Side-chain preferences of a minibinder against PduH

A phenylalanine on a loop of PduH, a protein from Actinomycetes, lends its aromatic ring to a site made largely of leucines, prolines and accessible backbone. Variants of a 76-residue minibinder are compared at this site. Every structure and binding outcome described here comes from computation rather than experiment.

The target sequence is MDREPHSGRAAESGPGPTGRNRPAVVVLCRPGNLHCLRELGAGMEEEGVPFRTEDATGGSAVELAFAAAQASNLDVGVGVDDAGSVCVHHAKLPPDMPALAGRAADARTLGHNAARLVVGIPFKDAPVRTGQ

The starting binder sequence is PGFRYRLSEVAKLGDRREQVEAIMRILREARARGENLEVYMNPDLAPSVEAKQVYLFLSRFFSDEQLRRLGRELAN

The predicted pose of the binder on its target:
């Protein structure tokens, strides 16, 4: 089952309200990360910020996050590699200096903080219960 | 109370001019307390996670050139 090939097209397609015109954080994710993606999404949903995911075939978490930020009309991107690394990036930061870096185990908080980067409010710390 | 939390209250203002005025007040108060504002104005200084967050917030209102100018003016 394809994870989100249509998201990639939606992120790139179109005039008007498709893809680039929809406000969304973009998540670029290497294969095998279903739980991480679910947790990232939950974090952004809890903050009320829209997102979409696209599959990636290569790249480090930092590279994916920056490319995602460039593709996002909210200027915020998330990259997930195949080794459990997660980066949150912003299109205005230098490409090698993500706004946040962490592990898939902290994906829910990273999703919250990606959303908070969009809105411009302070990042939250990982919940003591699970992230630690 | 963090510097960023004060900035988050600015986002609630509905008028850009009011937002800029509030930001300038917050920055001047931080300077008066002796805080180093340069790390908020230039991401190449390898800033902390929080300083990058502040930079990104400020960059919604100011260009990089304006931020560098502000850093000089507020450092005096």
């Amino acid at each position: 089952m394809d994870r989100e090939p249509h998201s990639g097209r939606a992120a790139e397609s179109g005039p008007g309200p498709t893809g680039r015109n929809r406000p969304a954080v973009v998540v670029l994710c290497r294969p095998g990360n279903l739980h991480c993606l679910r947790e990232l999404g939950a974090g952004m949903e809890e903050e009320g910020v829209p997102f979409r995911t696209e599959d990636a075939t290569g790249g480090s978490a930092v590279e994916l996050a920056f490319a995602a930020a460039q593709a996002s009309n909210l200027d915020v991107g998330v990259g997930v590699d195949d080794a459990g690394s997660v980066c949150v990036h912003h299109a205005k930061l230098p490409p090698d200096m993500p706004a946040l870096a962490g592990r898939a185990a902290d994906a829910r908080t990273l999703g919250h903080n990606a959303a908070r980067l969009v809105v411009g409010i302070p990042f939250k710390d990982a919940p003591v219960r699970t992230g630690q | 109370p963090g510097f960023r939390y004060r900035l988050s209250e600015v986002a609630k203002l509905g008028d850009r001019r009011e937002q800029v005025e509030a930001i300038m007040r917050i920055l001047r108060e931080a300077r008066a307390r002796g805080e180093n504002l340069e790390v908020y104005m230039n991401p190449d200084l390898a800033p902390s996670v929080e300083a990058k967050q502040v930079y990104l917030f400020l960059s919604r209102f100011f260009s990089d050139e304006q931020l560098r100018r502000l850093g000089r003016e507020l450092a005096n």

In the starting design, the first running best, binder helix 1 lies against target I121 and P122. Helix 4 spans the site from target F123 to K92, and P43, in a binder loop, rests on target P94.

Were the binder to take on V to L at position 49 and K to M at position 52, both in helix 4, the predicted result would be a large loss of binding. V49 sits against target L100 and F123, while K52 touches target L93 and hydrogen-bonds to the P98 backbone. The variant cannot be placed reliably. Leucine adds bulk and methionine cannot donate that bond, so either mutation could be responsible.

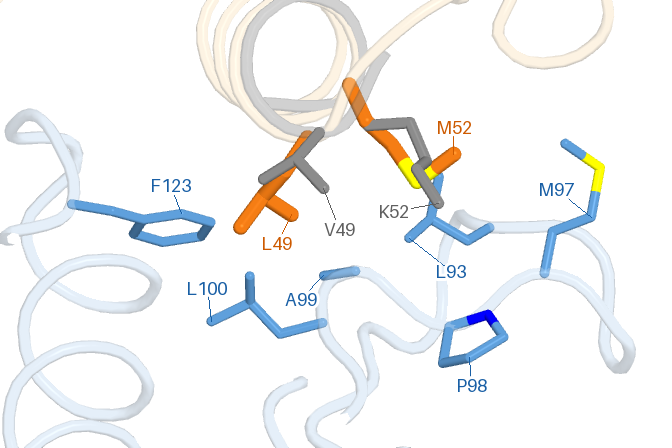
V to L at position 49 and K to M at position 52, overlaid on the earlier pose, with old side chains gray, new ones orange and target residues, including P98 and F123, blue. Each close-up shows one of several predicted models, with close polar atoms joined by dashes; a bond that most other predictions lack is treated as absent in the text.

The computed effect of D to N at position 44 with V to P at position 49 is favorable, and both are carried forward. Loop residue 44 loses its charge and grazes target M97 as well as P94. Proline keeps the valine's contacts, and binder K52 gains one with M97. This design cannot apportion the credit.

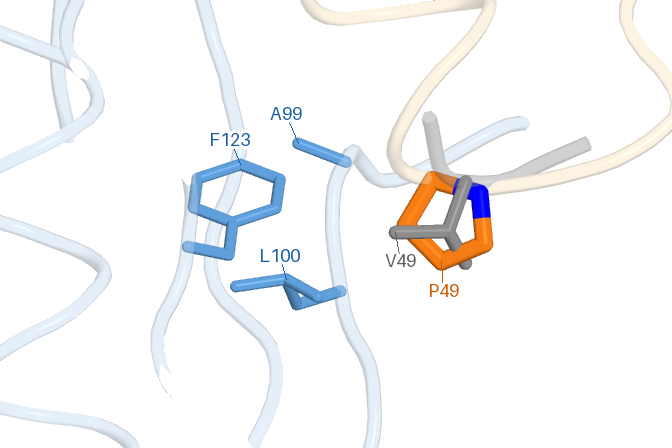
V to P at position 49, beside target A99, L100 and F123.

The binder bearing P to I at position 43 and L to S at position 56 is predicted to engage the target far less tightly than the running best does. P43 meets target P94, and L56, in helix 4, nestles among target H90, L93 and L117. No dependable pose emerges, plausibly because serine leaves that patch uncovered, although the loop mutation may contribute.

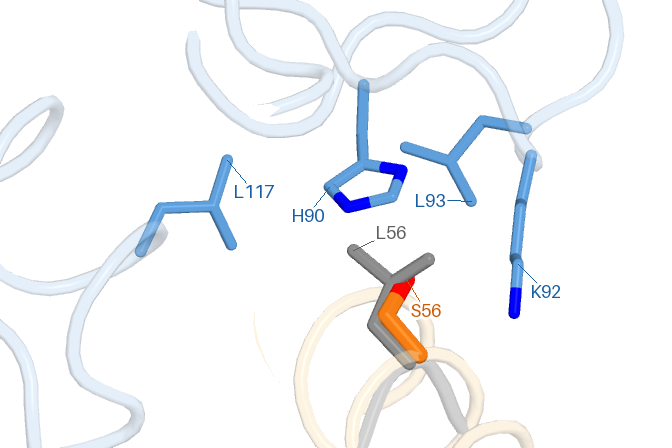
L to S at position 56, overlaid on the earlier pose near target H90, L93 and L117.

Were the binder to take on L to N at position 56 alone, a large loss of binding would be expected. The pose is again uncertain. Asparagine is close to leucine in size but polar, which suggests that target L93 and L117 need a hydrophobic partner.

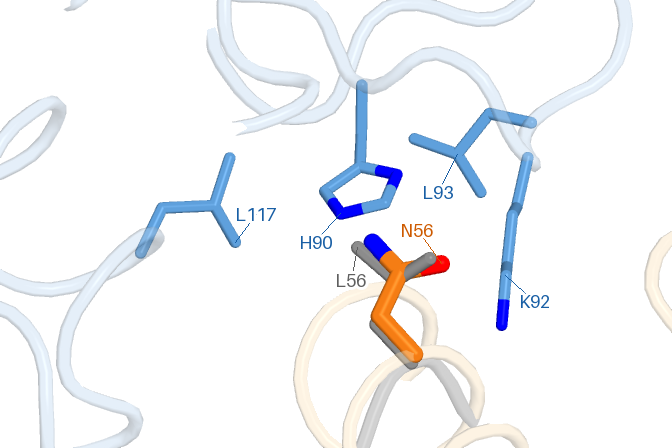
L to N at position 56, superimposed on the earlier pose by target H90, L93 and L117.

The modelled effect of R to I at position 4 is favorable, and the mutation is kept. In the running best, this helix 1 arginine only brushes target P122, whereas isoleucine packs against it. A compact hydrocarbon probably suits the proline ring better than a flexible, charged chain does.

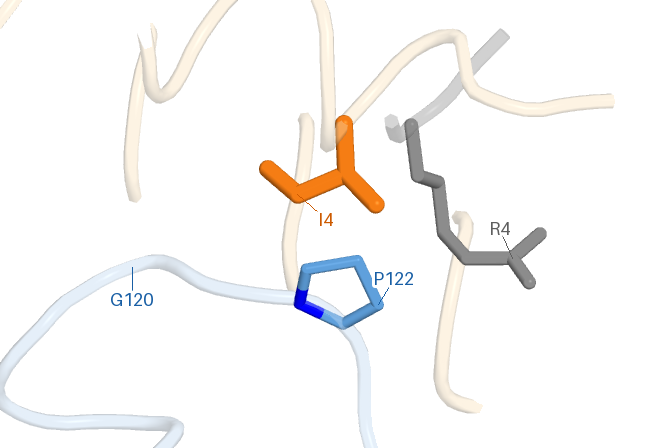
R to I at position 4, beside target G120 and P122.

The binder bearing P to V at position 49 is predicted to engage the target about as tightly as the running best does, and proline stays. Both residues contact target L100 and F123, although binder S8 loses target I121 in the variant. This reversion hints that the earlier gain owes more to N44 than to P49.

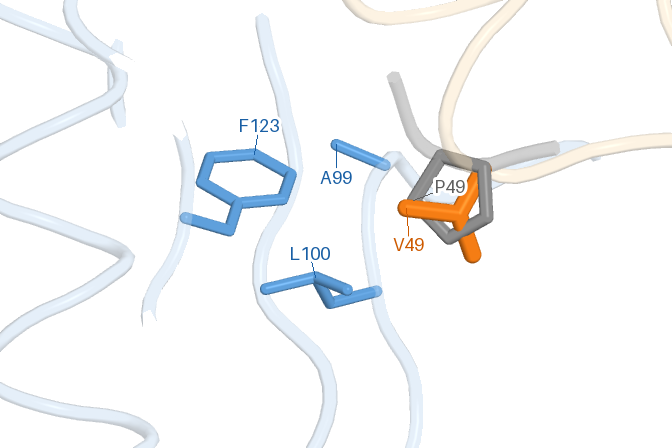
P to V at position 49, with target L100 and F123.

Were position 49 to change from P to M, the computed result would be a loss of binding. Methionine reaches the same target L100 and F123, so the contacts offer no explanation. Its longer chain may fit less comfortably.

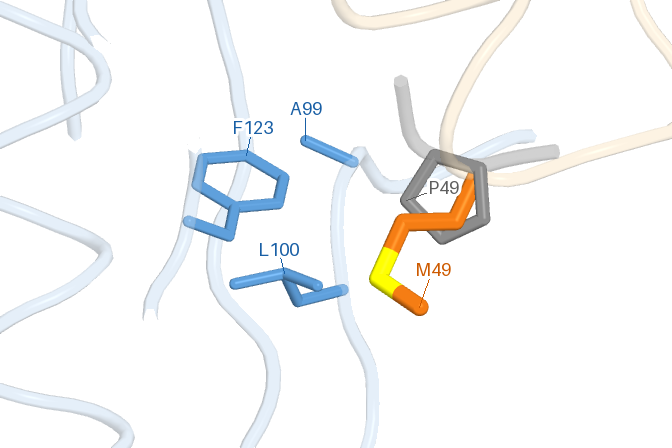
P to M at position 49, facing target L100 and F123.

The predicted effect of K to R at position 52 is detrimental. Arginine keeps target L93 and the bond to the P98 backbone, and lies against M97. Elsewhere, binder S8 shifts from target I121 to P122, I4 loses P122 and P49 loses L100, suggesting that the larger headgroup unseats the binder.

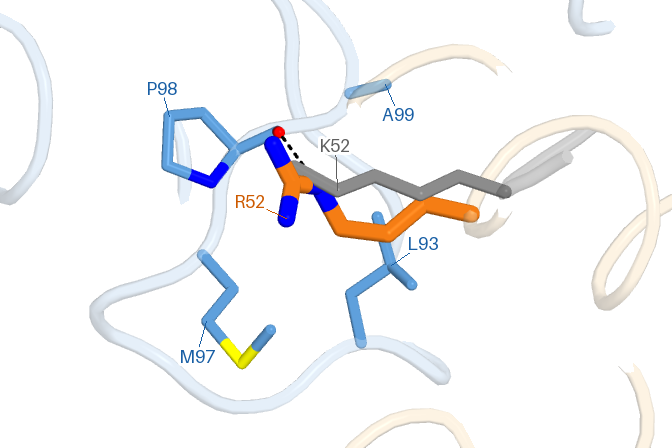
K to R at position 52, near target L93, M97 and P98.

The binder bearing L to K at position 56 is expected to engage the target far less tightly than the running best does. No trustworthy pose is found. Lysine would bring a charge to where leucine covers target L93 and L117, consistent with a need for nonpolar packing.

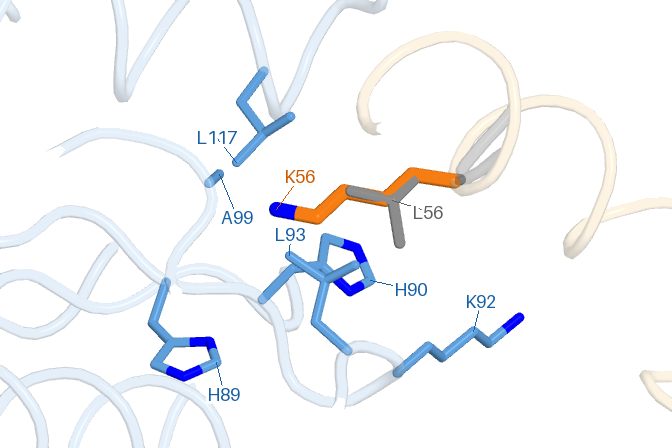
L to K at position 56, overlaid on the earlier pose among target H90, L93 and L117.

Were the binder to take on A to R at position 11, the predicted result would be improved binding, and this design becomes the running best. Alanine has no lasting target contact. Arginine extends from helix 1 along target V119, G120 and I121 and hydrogen-bonds to the V119 backbone, so its reach and donor groups probably account for the gain.

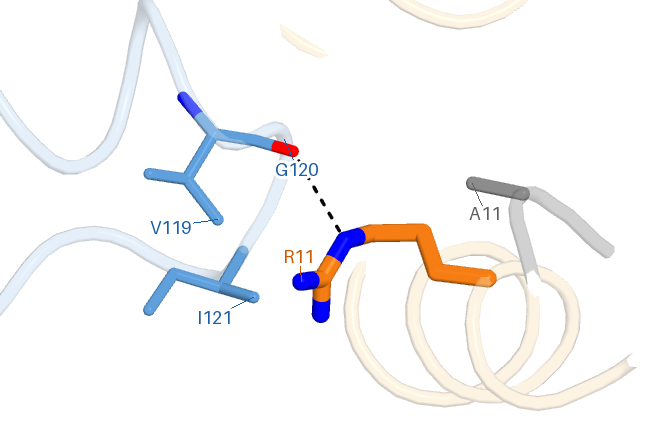
A to R at position 11, beside target V119, G120 and I121.

The computed effect of S to K at position 59 is roughly neutral, and serine is retained in helix 4. A backbone hydrogen bond with target K92 gives way to packing against that residue. Binder L56 also gains K92, while R11 loses target I121, and these changes may cancel.

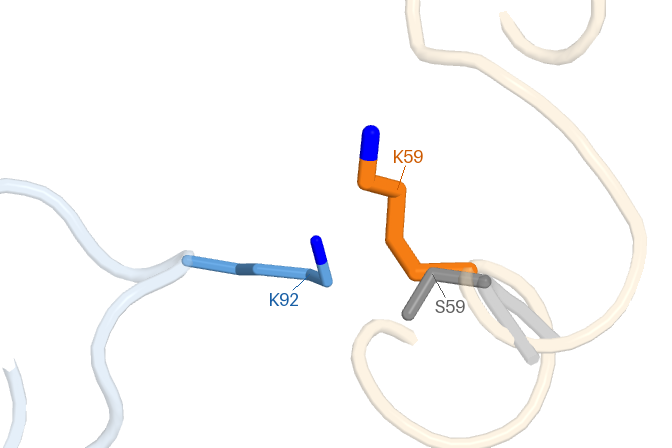
S to K at position 59, next to target K92.

The binder bearing A to I at position 46 and Q to R at position 53 is predicted to engage the target less tightly than the running best does. Loop residue 46 skims target M97 either way. Q53, in helix 4, touches target F123 and bonds to the I121 backbone. Arginine keeps both, adds a bond to the G120 backbone and packs against L117, I121 and P122, while binder E50 picks up P122 and F123. However, binder I4 loses P122, and R11 loses G120 and its bond to V119. The cost to helix 1 may outweigh the gains, though neither mutation is isolated.

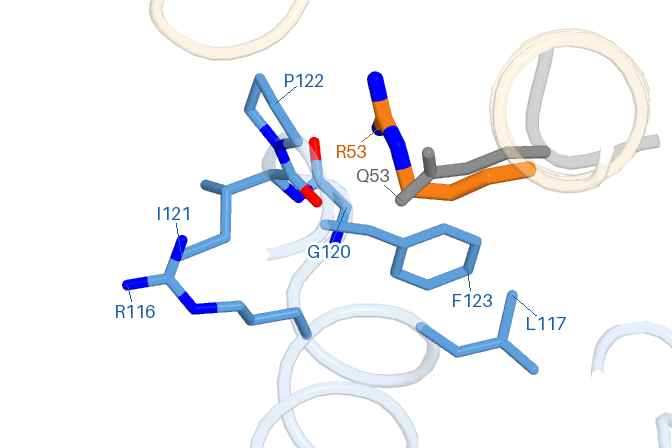
Q to R at position 53, among target L117, G120, I121, P122 and F123.

Were the binder to take on P to W at position 49 and F to S at position 57, modelled binding would fall sharply. Tryptophan still meets target L100 and F123, but serine scarcely reaches target G120, which F57 covers from helix 4. Binder Y5, S8 and R11 lose contacts, although I4 gains target I121. Added bulk, the missing ring or both could be responsible.

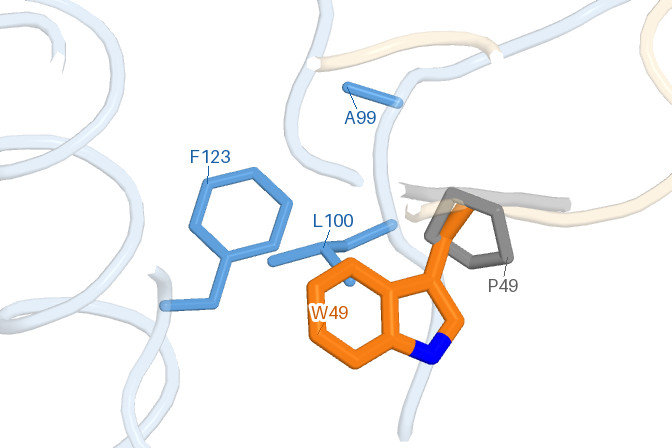
P to W at position 49, beside target L100 and F123.

The predicted effect of Q to E at position 53 is strongly detrimental. The hydrogen bond moves from the backbone of target I121 to that of F123, while binder P49 loses F123, R11 loses G120 and S8 trades I121 for P122. Glutamate has glutamine's shape but is charged and cannot donate a hydrogen bond, which this loop seems to require.

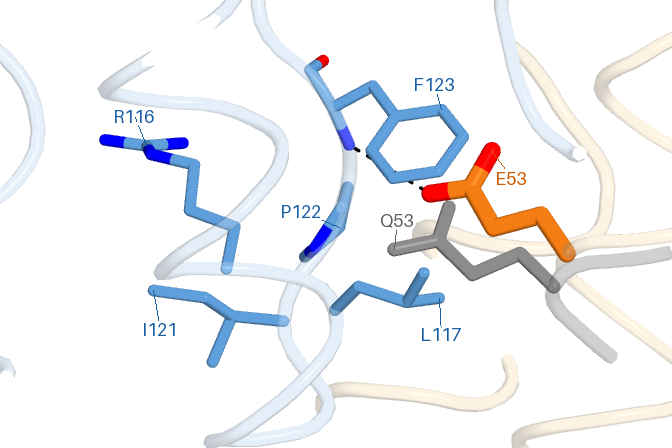
Q to E at position 53, near target I121, P122 and F123.

The binder bearing Q to V at position 53 is computed to engage the target far less tightly than the running best does. Valine touches target F123 but loses the bond to I121, again pointing to a need for a donor. Binder R11 also loses I121, L56 loses L117, and R60 loses its bond to the target V119 backbone.

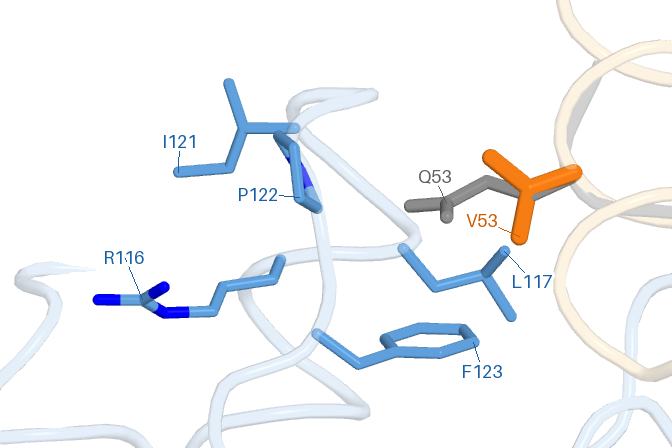
Q to V at position 53, with target L117, I121 and F123.

Were position 59 to change from S to G, essentially no change in binding would be expected, and serine stays. Glycine only grazes target K92, so the lost backbone hydrogen bond appears to contribute little.

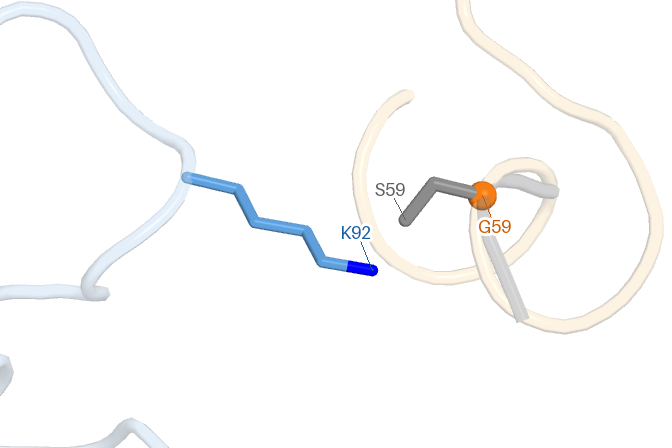
S to G at position 59, beside target K92.

The modelled effect of K to R at position 52, now in a binder carrying R11, is strongly detrimental. Contacts with target L93, M97 and P98 persist, but binder S8 again slips from I121 to P122, R11 loses G120 and P49 loses F123. As before, arginine seems to disturb packing elsewhere.

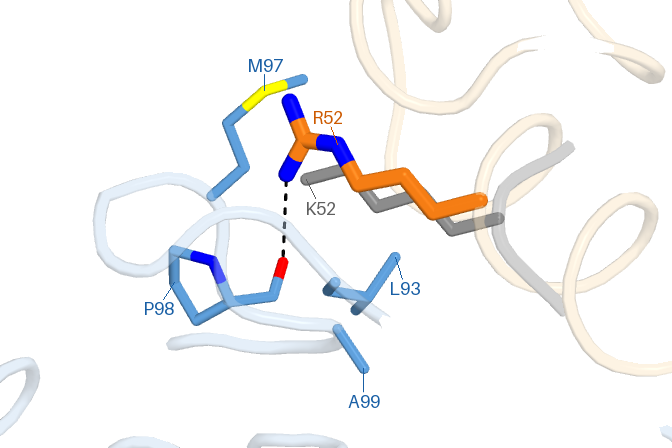
K to R at position 52, alongside target L93, M97 and P98.

The binder bearing S to T at position 8 is predicted to engage the target less tightly than the running best does. Threonine adds target P122 to the serine's contact with I121, and binder Q53 gains a bond to the F123 backbone, but R11 loses G120. The extra methyl may nudge helix 1, though the contacts do not clearly explain the loss.

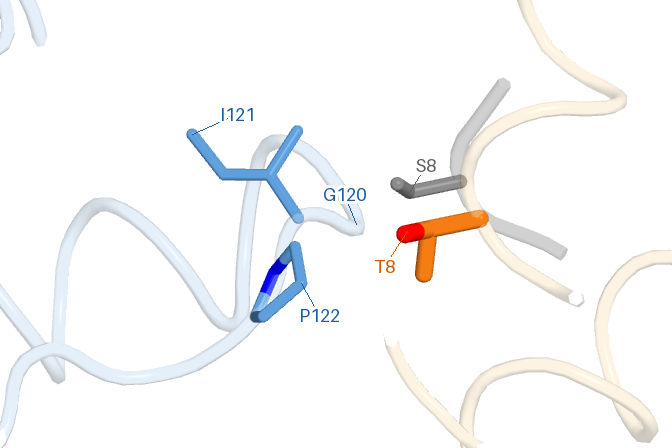
S to T at position 8, near target G120, I121 and P122.

The best design overall carries D to N at position 44, V to P at position 49, R to I at position 4 and A to R at position 11. Its interface is modelled with confidence, and its predicted binding is far better than that of the start.

Its sequence is PGFIYRLSEVRKLGDRREQVEAIMRILREARARGENLEVYMNPNLAPSPEAKQVYLFLSRFFSDEQLRRLGRELAN

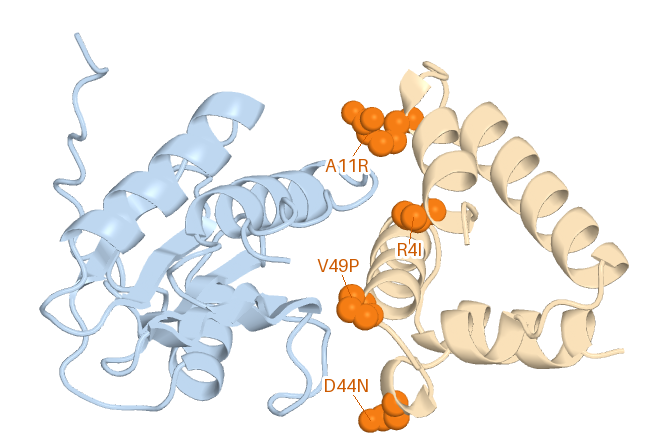
The final complex, with the target pale blue, the binder pale orange and side chains that differ from the start as orange spheres.

The predictions favor a binder that covers the target's hydrophobic side chains and donates hydrogen bonds to its loop backbone. On helix 4, this means leucine at position 56 against target H90, L93 and L117, glutamine at 53 bonding to I121, lysine at 52 bonding to P98, and a compact proline or valine at 49 against L100 and F123. On helix 1, it means isoleucine at 4 against target P122, a small serine at 8 and a long arginine at 11 reaching V119. Position 59 is tolerant, while binder P43, N44 and F57 are never tested alone. The predictions disfavor polar residues at 56, glutamate or valine at 53, arginine at 52, threonine at 8 and probably bulk at 49, and they caution against gaining local contacts at the expense of those elsewhere in the interface.